# Designing a minibinder against a secreted Nonomuraea protein

The target is a secreted protein from Nonomuraea, or possibly one domain of it.

Target sequence: MQTTWRRIQAGAAAVGAAAAITFGVPAEAQAAVGWLHFSGHDSVLDPPKGCHRMWAPEMTVVNNTDATVSFYGDVECFTNATAIIHSGKQGPVRKLTQSYLVWR

Starting binder: SFEEIIEYMREVREAWHEFKANPGDLEIARSLYEELLDLLADARRVYDRLKKEAAEKGLEEEDEVLAEYAARIDNLEDKAEEVKAAIEALQ

Here is the predicted structure of the unmutated complex.
């Protein structure tokens, strides 16, 4: 009953919600450097690495950070990524996107 | 298989939500922690196999699937550390 293949999540700050959420491992909980832009929504400066909650309709994301960012249909980065946007790139994310992961 | 992965991920996700809804319940936290450690062990095993297969093909540095899998293992480790800290605070 132990053998399973899995996807991974963490709760993180939602877009526009500053406070609540999960701390990463202190010594390694670093931020990406730069701006993550969401069309029609607030941008995020120096997003912490790890999973962040969001809710958005279909939109364009511009990744002006030094980290890769992937997007998910669940709130904890648990399922398969629906978009992967590398450093310096941009691309669409699907409606019903509910989380994104800033890579280490 | 994907079906087994999806089902186990659903179970872990449900346990995570139960933990967040009941942060003072030591039994819930311990059960989730055990599930997360089992998940991590399996994920690392799969990652090591995929990395070896990519290395045999000379593709390990350009394998985007492998890189995404590693990022998600990192995320799972963060969750396990959060639960461990909660257990220590409750004991």
């Amino acid at each position: 009953m132990q053998t399973t293949w899995r996807r991974i999540q963490a709760g993180a700050a939602a877009v526009g919600a500053a406070a609540a959420i999960t701390f990463g491992v202190p010594a390694e909980a670093q931020a990406a450097v730069g701006w993550l832009h969401f069309s029609g929504h607030d941008s995020v400066l120096d997003p912490p690495k790890g999973c962040h909650r969001m809710w958005a309709p279909e939109m364009t994301v511009v990744n002006n950070t030094d980290a890769t960012v992937s997007f998910y249909g669940d709130v904890e980065c648990f399922t398969n990524a629906t978009a992967i946007i590398h450093s310096g790139k941009q691309g669409p994310v699907r409606k019903l996107t509910q989380s994104y992961l800033v890579w280490r | 298989s994907f079906e087994e992965i999806i089902e186990y991920m659903r179970e872990v996700r449900e346990a995570w939500h139960e933990f967040k809804a009941n942060p003072g319940d030591l039994e819930i936290a311990r059960s989730l922690y055990e599930e997360l450690l089992d998940l991590l062990a399996d994920a690392r095993r799969v990652y090591d196999r995929l990395k070896k297969e990519a290395a045999e093909k000379g593709l390990e540095e350009e394998d985007e699937v492998l890189a995404e899998y590693a990022a998600r293992i990192d995320n799972l480790e963060d969750k396990a550390e959060e639960v461990k800290a909660a257990i220590e605070a409750l004991q």

All structures and changes in binding described here are computational predictions, not measurements.

## E68D

What happens when E68, in the binder's third helix, is shortened to aspartate?

Prediction: Affinity decreases. E68 lies against target I84 and W103, whereas the mutant has no reliable pose. The charge is unchanged, so glutamate's extra reach probably matters. The starting binder remains the parent, the design that new mutations build on.

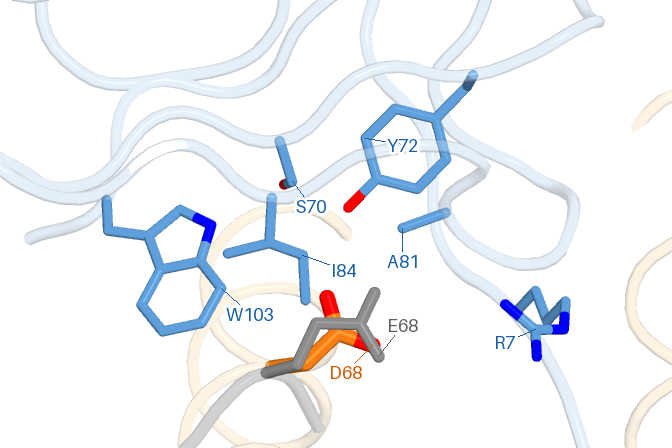
E68D overlaid on the parent's pose near target Y72, I84 and W103, with the old side chain gray, the new one orange and target residues blue. Throughout, dashed lines are the polar contacts of just the one model drawn; a bond that most other predictions lack is treated as absent in the text.

## V46I+A71E+I73V

How do two conservative swaps combine with a new charge in helix 3?

Prediction: Affinity decreases, and the binder cannot be placed confidently. Binder V46 and I73 have no lasting target contacts, but A71 rests on target W103. A charged group may suit that aromatic surface poorly, though the mutations are not separated.

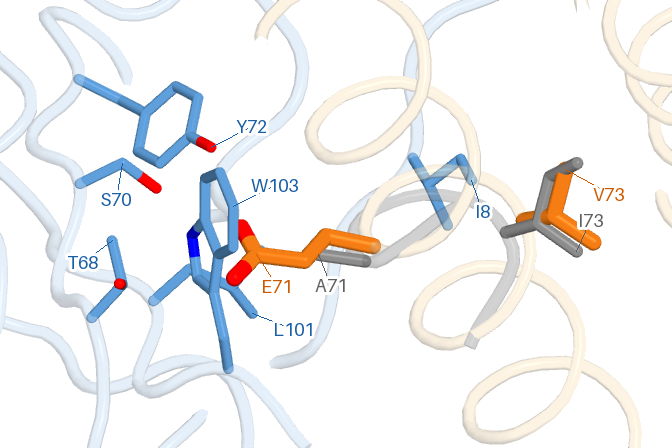
A71E and I73V overlaid on the parent's pose near target Y72, L101 and W103.

## D74F

What if an acid in helix 3 becomes aromatic?

Prediction: Affinity is essentially unchanged, so the parent stays. Binder D74 forms a salt bridge with target R104. In a different pose, phenylalanine packs against target L101, W103 and R104, perhaps compensating for the lost charge pair.

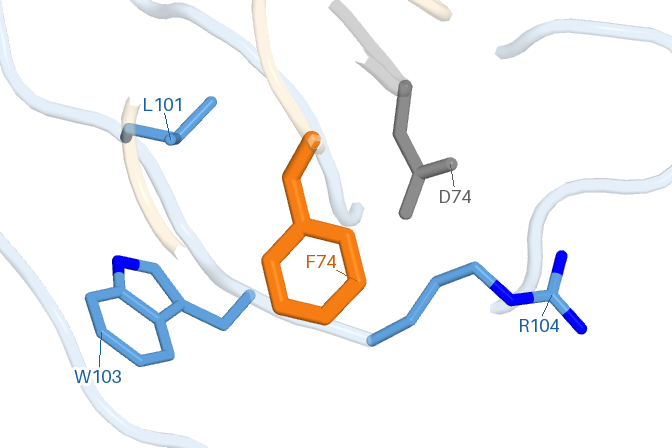
D74F with target L101, W103 and R104.

## W16F

How does a smaller ring fare in helix 1?

Prediction: Affinity increases. Binder W16 contacts target E76, while F16, in a shifted pose, reaches both E76 and F78. The added aromatic packing may outweigh binder E82 moving near the like-charged target E76. This design becomes the parent.

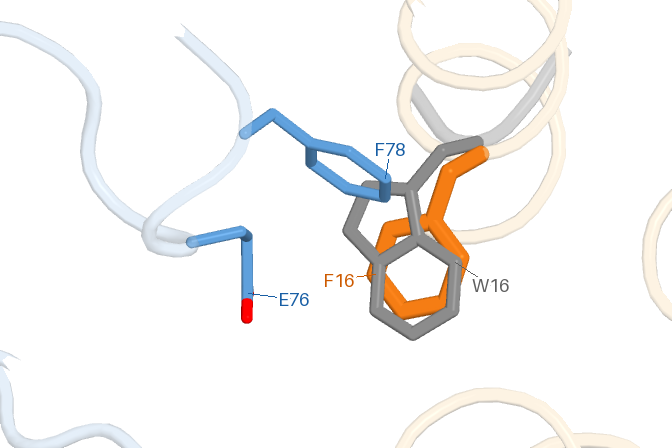
W16F with target E76 and F78, the old binder overlaid on the new pose.

## R13A+A71L+E77A

What follows from trimming two charged side chains and enlarging an alanine?

Prediction: Affinity decreases sharply, leaving no dependable pose. In the parent, R13 lies on target F78 and T79, A71 meets target W103, and E77 only grazes target R104. Lost packing at 13 and crowding at 71 are both plausible causes.

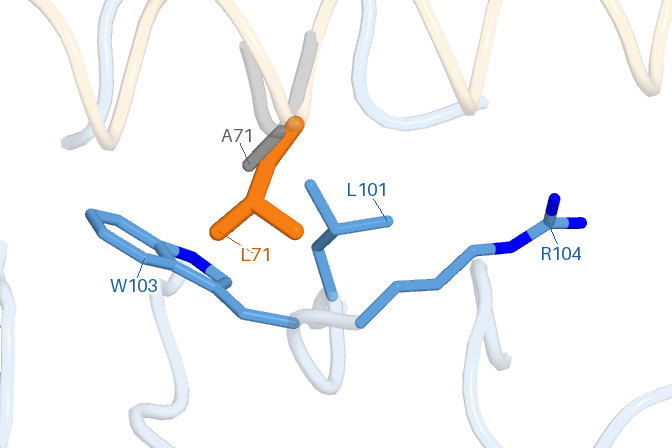
A71L overlaid on the parent's pose near target L101, W103 and R104.

## R72W

What does tryptophan do in place of this helix 3 arginine?

Prediction: There is a large decrease in affinity. Binder R72 hydrogen-bonds to target N80 and the backbone of target F78, while the mutant finds no convincing pose. A rigid indole probably cannot follow this loop as a flexible polar chain can.

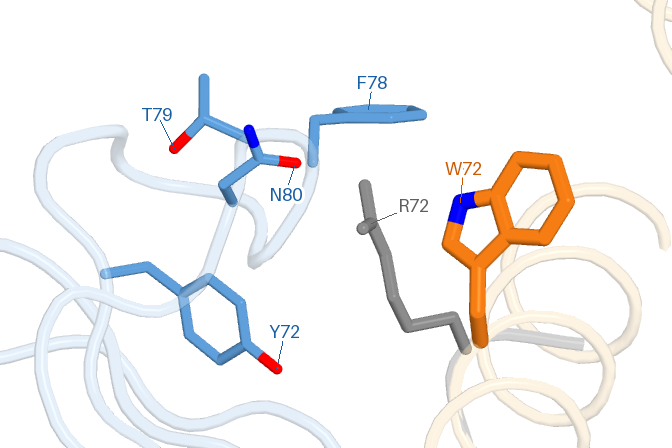
R72W overlaid on the parent's pose near target Y72, F78, T79 and N80.

## A71Y

And if binder A71 alone changes, to tyrosine?

Prediction: Affinity decreases steeply, with no trustworthy pose. Alanine's methyl group sits against target W103, apparently with little room to spare. Crowding would also fit the earlier designs carrying glutamate or leucine here.

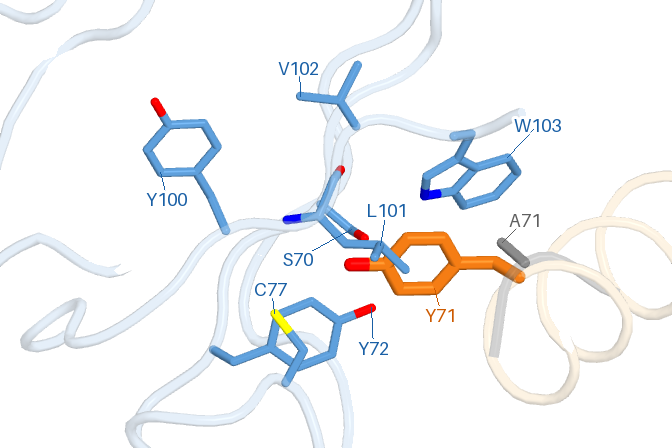
A71Y overlaid on the parent's pose near target Y72, L101 and W103.

## I5L+I6K+H17L

What comes of these mutations along helix 1?

Prediction: Affinity increases, giving a new parent. None of the original residues holds a target contact, and of the replacements only L17 brushes target V75 and E76. Binder E68 gains packing on target I84, R13 loses target T79, and E82 withdraws from target E76. Reduced repulsion may help, but no single mutation can be credited.

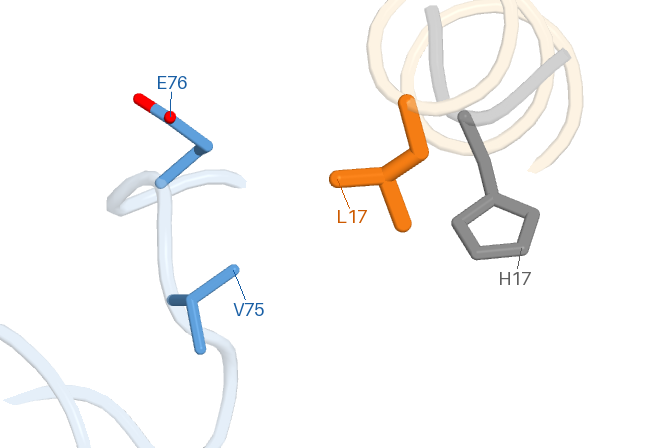
H17L with target V75 and E76.

## R13Y

How does tyrosine compare with arginine at binder position 13?

Prediction: Affinity holds steady. R13 packs against target D74 and F78, and tyrosine keeps both while adding target E76. The extra contact brings no evident benefit, and the parent retains arginine.

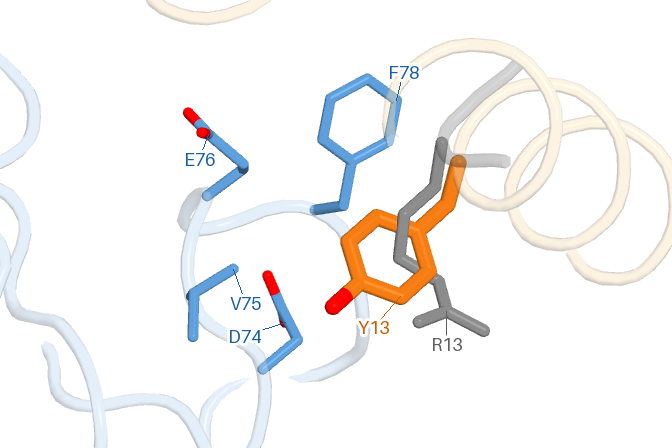
R13Y with target D74, V75, E76 and F78.

## M9R+E64D+A67G

What if helix 1 gains a charge while two helix 3 residues shrink?

Prediction: Affinity hardly moves, and the parent stands. Binder position 9 trades packing on target F78 for a hydrogen bond to target N80. D64 keeps target I84 and bonds to H86, while G67 nearly loses target W103. Binder E68 gains target Y72 and A81, but R72 loses its bond to the target F78 backbone. These changes may cancel.

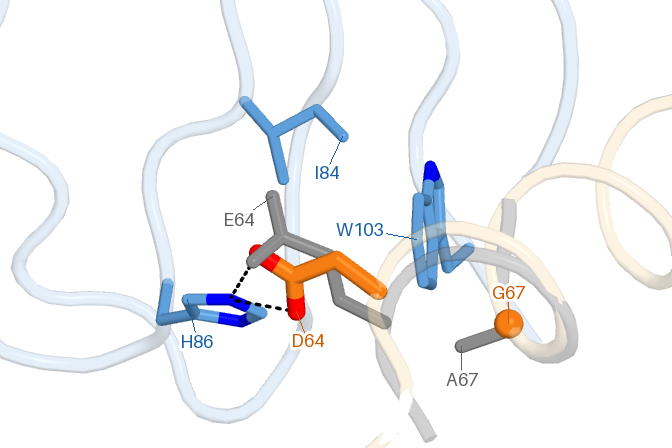
E64D and A67G with target I84, H86 and W103, the old binder overlaid on the new pose.

## V46A+A67G+L76G

What is the effect of smaller side chains in helices 2 and 3?

Prediction: Affinity increases, and all three mutations are carried forward. Binder position 46 stays off the interface, G67 retains only a glancing contact with target W103, and G76 gives up leucine's packing on target F78. As the pose shifts, binder M9 also loses F78, K79 loses a bond to the target E76 backbone, and E82 again approaches that acid. The contacts do not explain the gain.

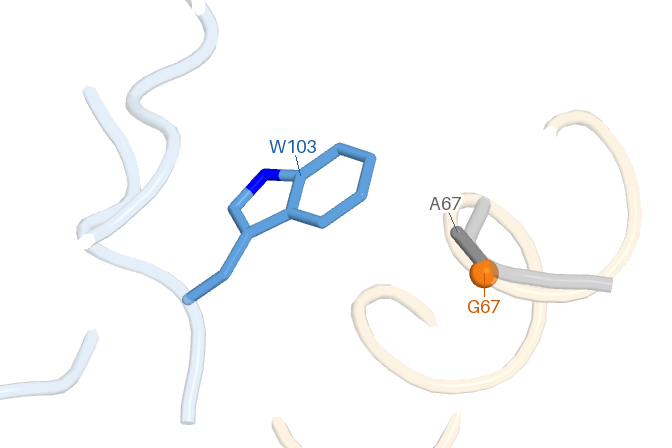
A67G with target W103, the old binder overlaid on the new pose.

## F16S

What happens with a small polar residue at binder position 16?

Prediction: Affinity decreases greatly. F16 covers target E76 and F78, but serine, in a shifted pose, touches only F78. Binder E68 gains a hydrogen bond to target Y72, yet this seemingly cannot replace the ring's broad surface.

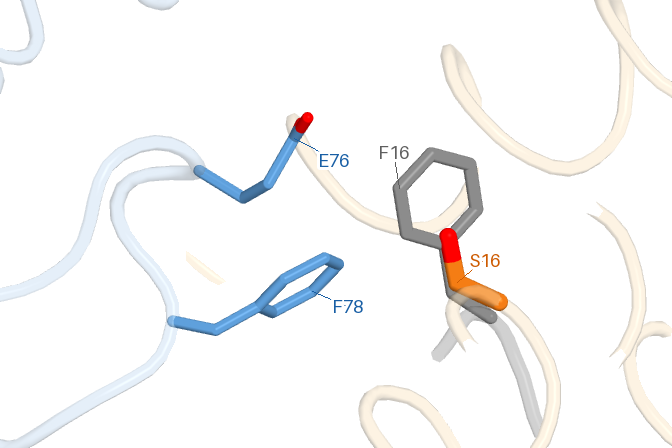
F16S with target E76 and F78.

## R72W+K79R+E88R

How does tryptophan at 72 fare on this parent, alongside two new arginines?

Prediction: A large decrease in affinity results. The pose moves, and binder W72 bonds to the target F78 backbone, where R72 only skims target N80. Binder R79 keeps target F78 but loses lysine's packing and salt bridge with target E76, and position 88 stays clear. The lost bridge may contribute, although R72W alone is already costly on an earlier parent.

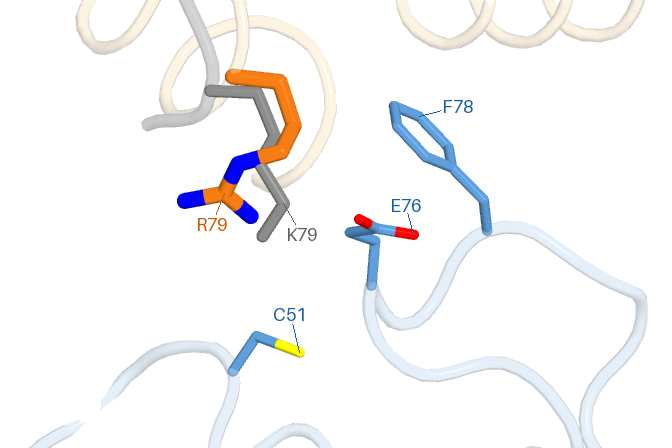
K79R with target C51, E76 and F78.

## R13Y

What does this mutation do now that the parent carries V46A+A67G+L76G?

Prediction: Affinity increases, and this design becomes the parent. Here R13 touches only target F78, while tyrosine spans target D74, F78 and T79. With the pose adjusted, binder E64 packs on target I84 and H86, E68 bonds to target Y72, and E82 leaves target E76. A mutation's value evidently depends on its surroundings.

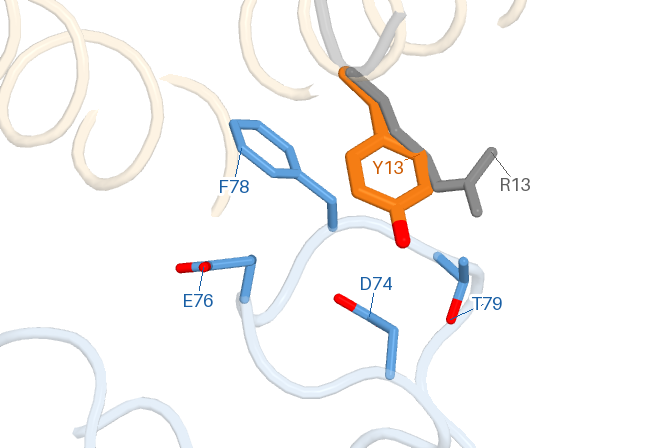
R13Y with target D74, E76, F78 and T79, the old binder overlaid on the new pose.

## E64Y+R72K+E88M

What if helix 3 exchanges two acids for uncharged residues, and an arginine for lysine?

Prediction: Affinity decreases substantially. Binder E64 packs on target I84 and bonds to H86, whereas tyrosine scarcely reaches H86. K72 bonds to the backbone of target F78 and T79 but lacks arginine's packing on target Y72 and F78. Position 88 remains uninvolved. Binder E68 also loses target Y72 and A81, so the damage may be spread along the helix.

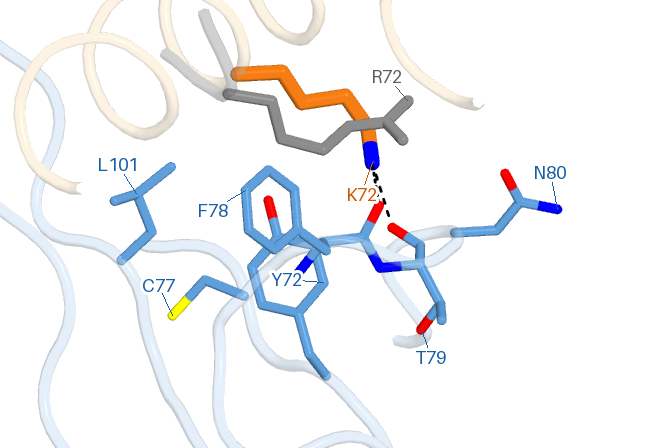
R72K with target Y72, C77, F78, T79 and N80.

## Y13R+Y47H+R72Q

What results from restoring arginine at 13 while changing helices 2 and 3?

Prediction: Affinity stays about level, leaving the parent in place. Binder R13 keeps only target F78, position 47 makes no lasting contact, and E64 loses target I84 and H86. New hydrogen bonds may compensate: binder Q72 exchanges arginine's contacts for bonds to target Y72 and the C77 backbone, and K79 bonds to the target E76 backbone.

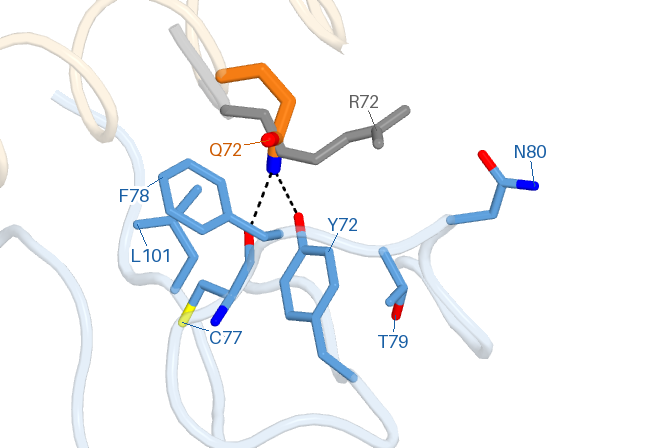
R72Q with target Y72, C77, F78, T79 and N80.

## Y13A+F16M+D74Q

What happens when two helix 1 rings are replaced and binder D74 is neutralized?

Prediction: Affinity decreases markedly. In a shifted pose, binder A13 and M16 keep target F78 but lose target D74, T79 and E76 between them, and K79 stops packing on E76. Binder Q74 still lies against target R104. Reduced coverage of the loop is the likely cause, though no mutation is isolated.

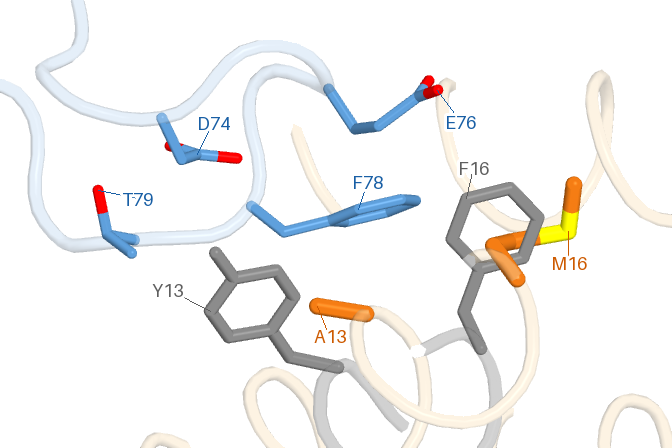
Y13A and F16M with target D74, E76, F78 and T79.

## What this target wants

The best design carries I5L+I6K+R13Y+W16F+H17L+V46A+A67G+L76G, with a confidently modelled interface and far higher predicted affinity than the start.

Final binder: SFEELKEYMREVYEAFLEFKANPGDLEIARSLYEELLDLLADARRAYDRLKKEAAEKGLEEEDEVLGEYAARIDNGEDKAEEVKAAIEALQ

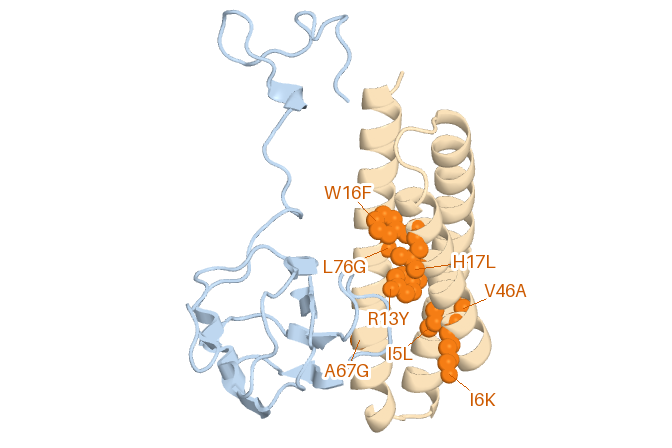
The final complex, with the target pale blue, the binder pale orange and mutated side chains as orange spheres.

The predictions favor a binder that surrounds target F78 with M9, V12, Y13 and F16 from helix 1, and R72 and K79 from helix 3. Phenylalanine is preferred at 16, while tyrosine's advantage at 13 depends on context. Binder K20 and K79 supply positive partners for target E76.

Along helix 3, they favor glutamate at 68, reaching target Y72, I84 and W103, and a small alanine at 71 against W103. Position 72 suits a flexible hydrogen-bonding residue such as arginine, with glutamine tolerated in one combination. Binder E64 engages target H86, N75 bonds to the backbone of target E76 and C77, and D78 pairs with target R104. Binder position 74 accepts either an acid or a ring.

The predictions argue against serine at 16, shortening E68, bulk at 71 and tryptophan at 72.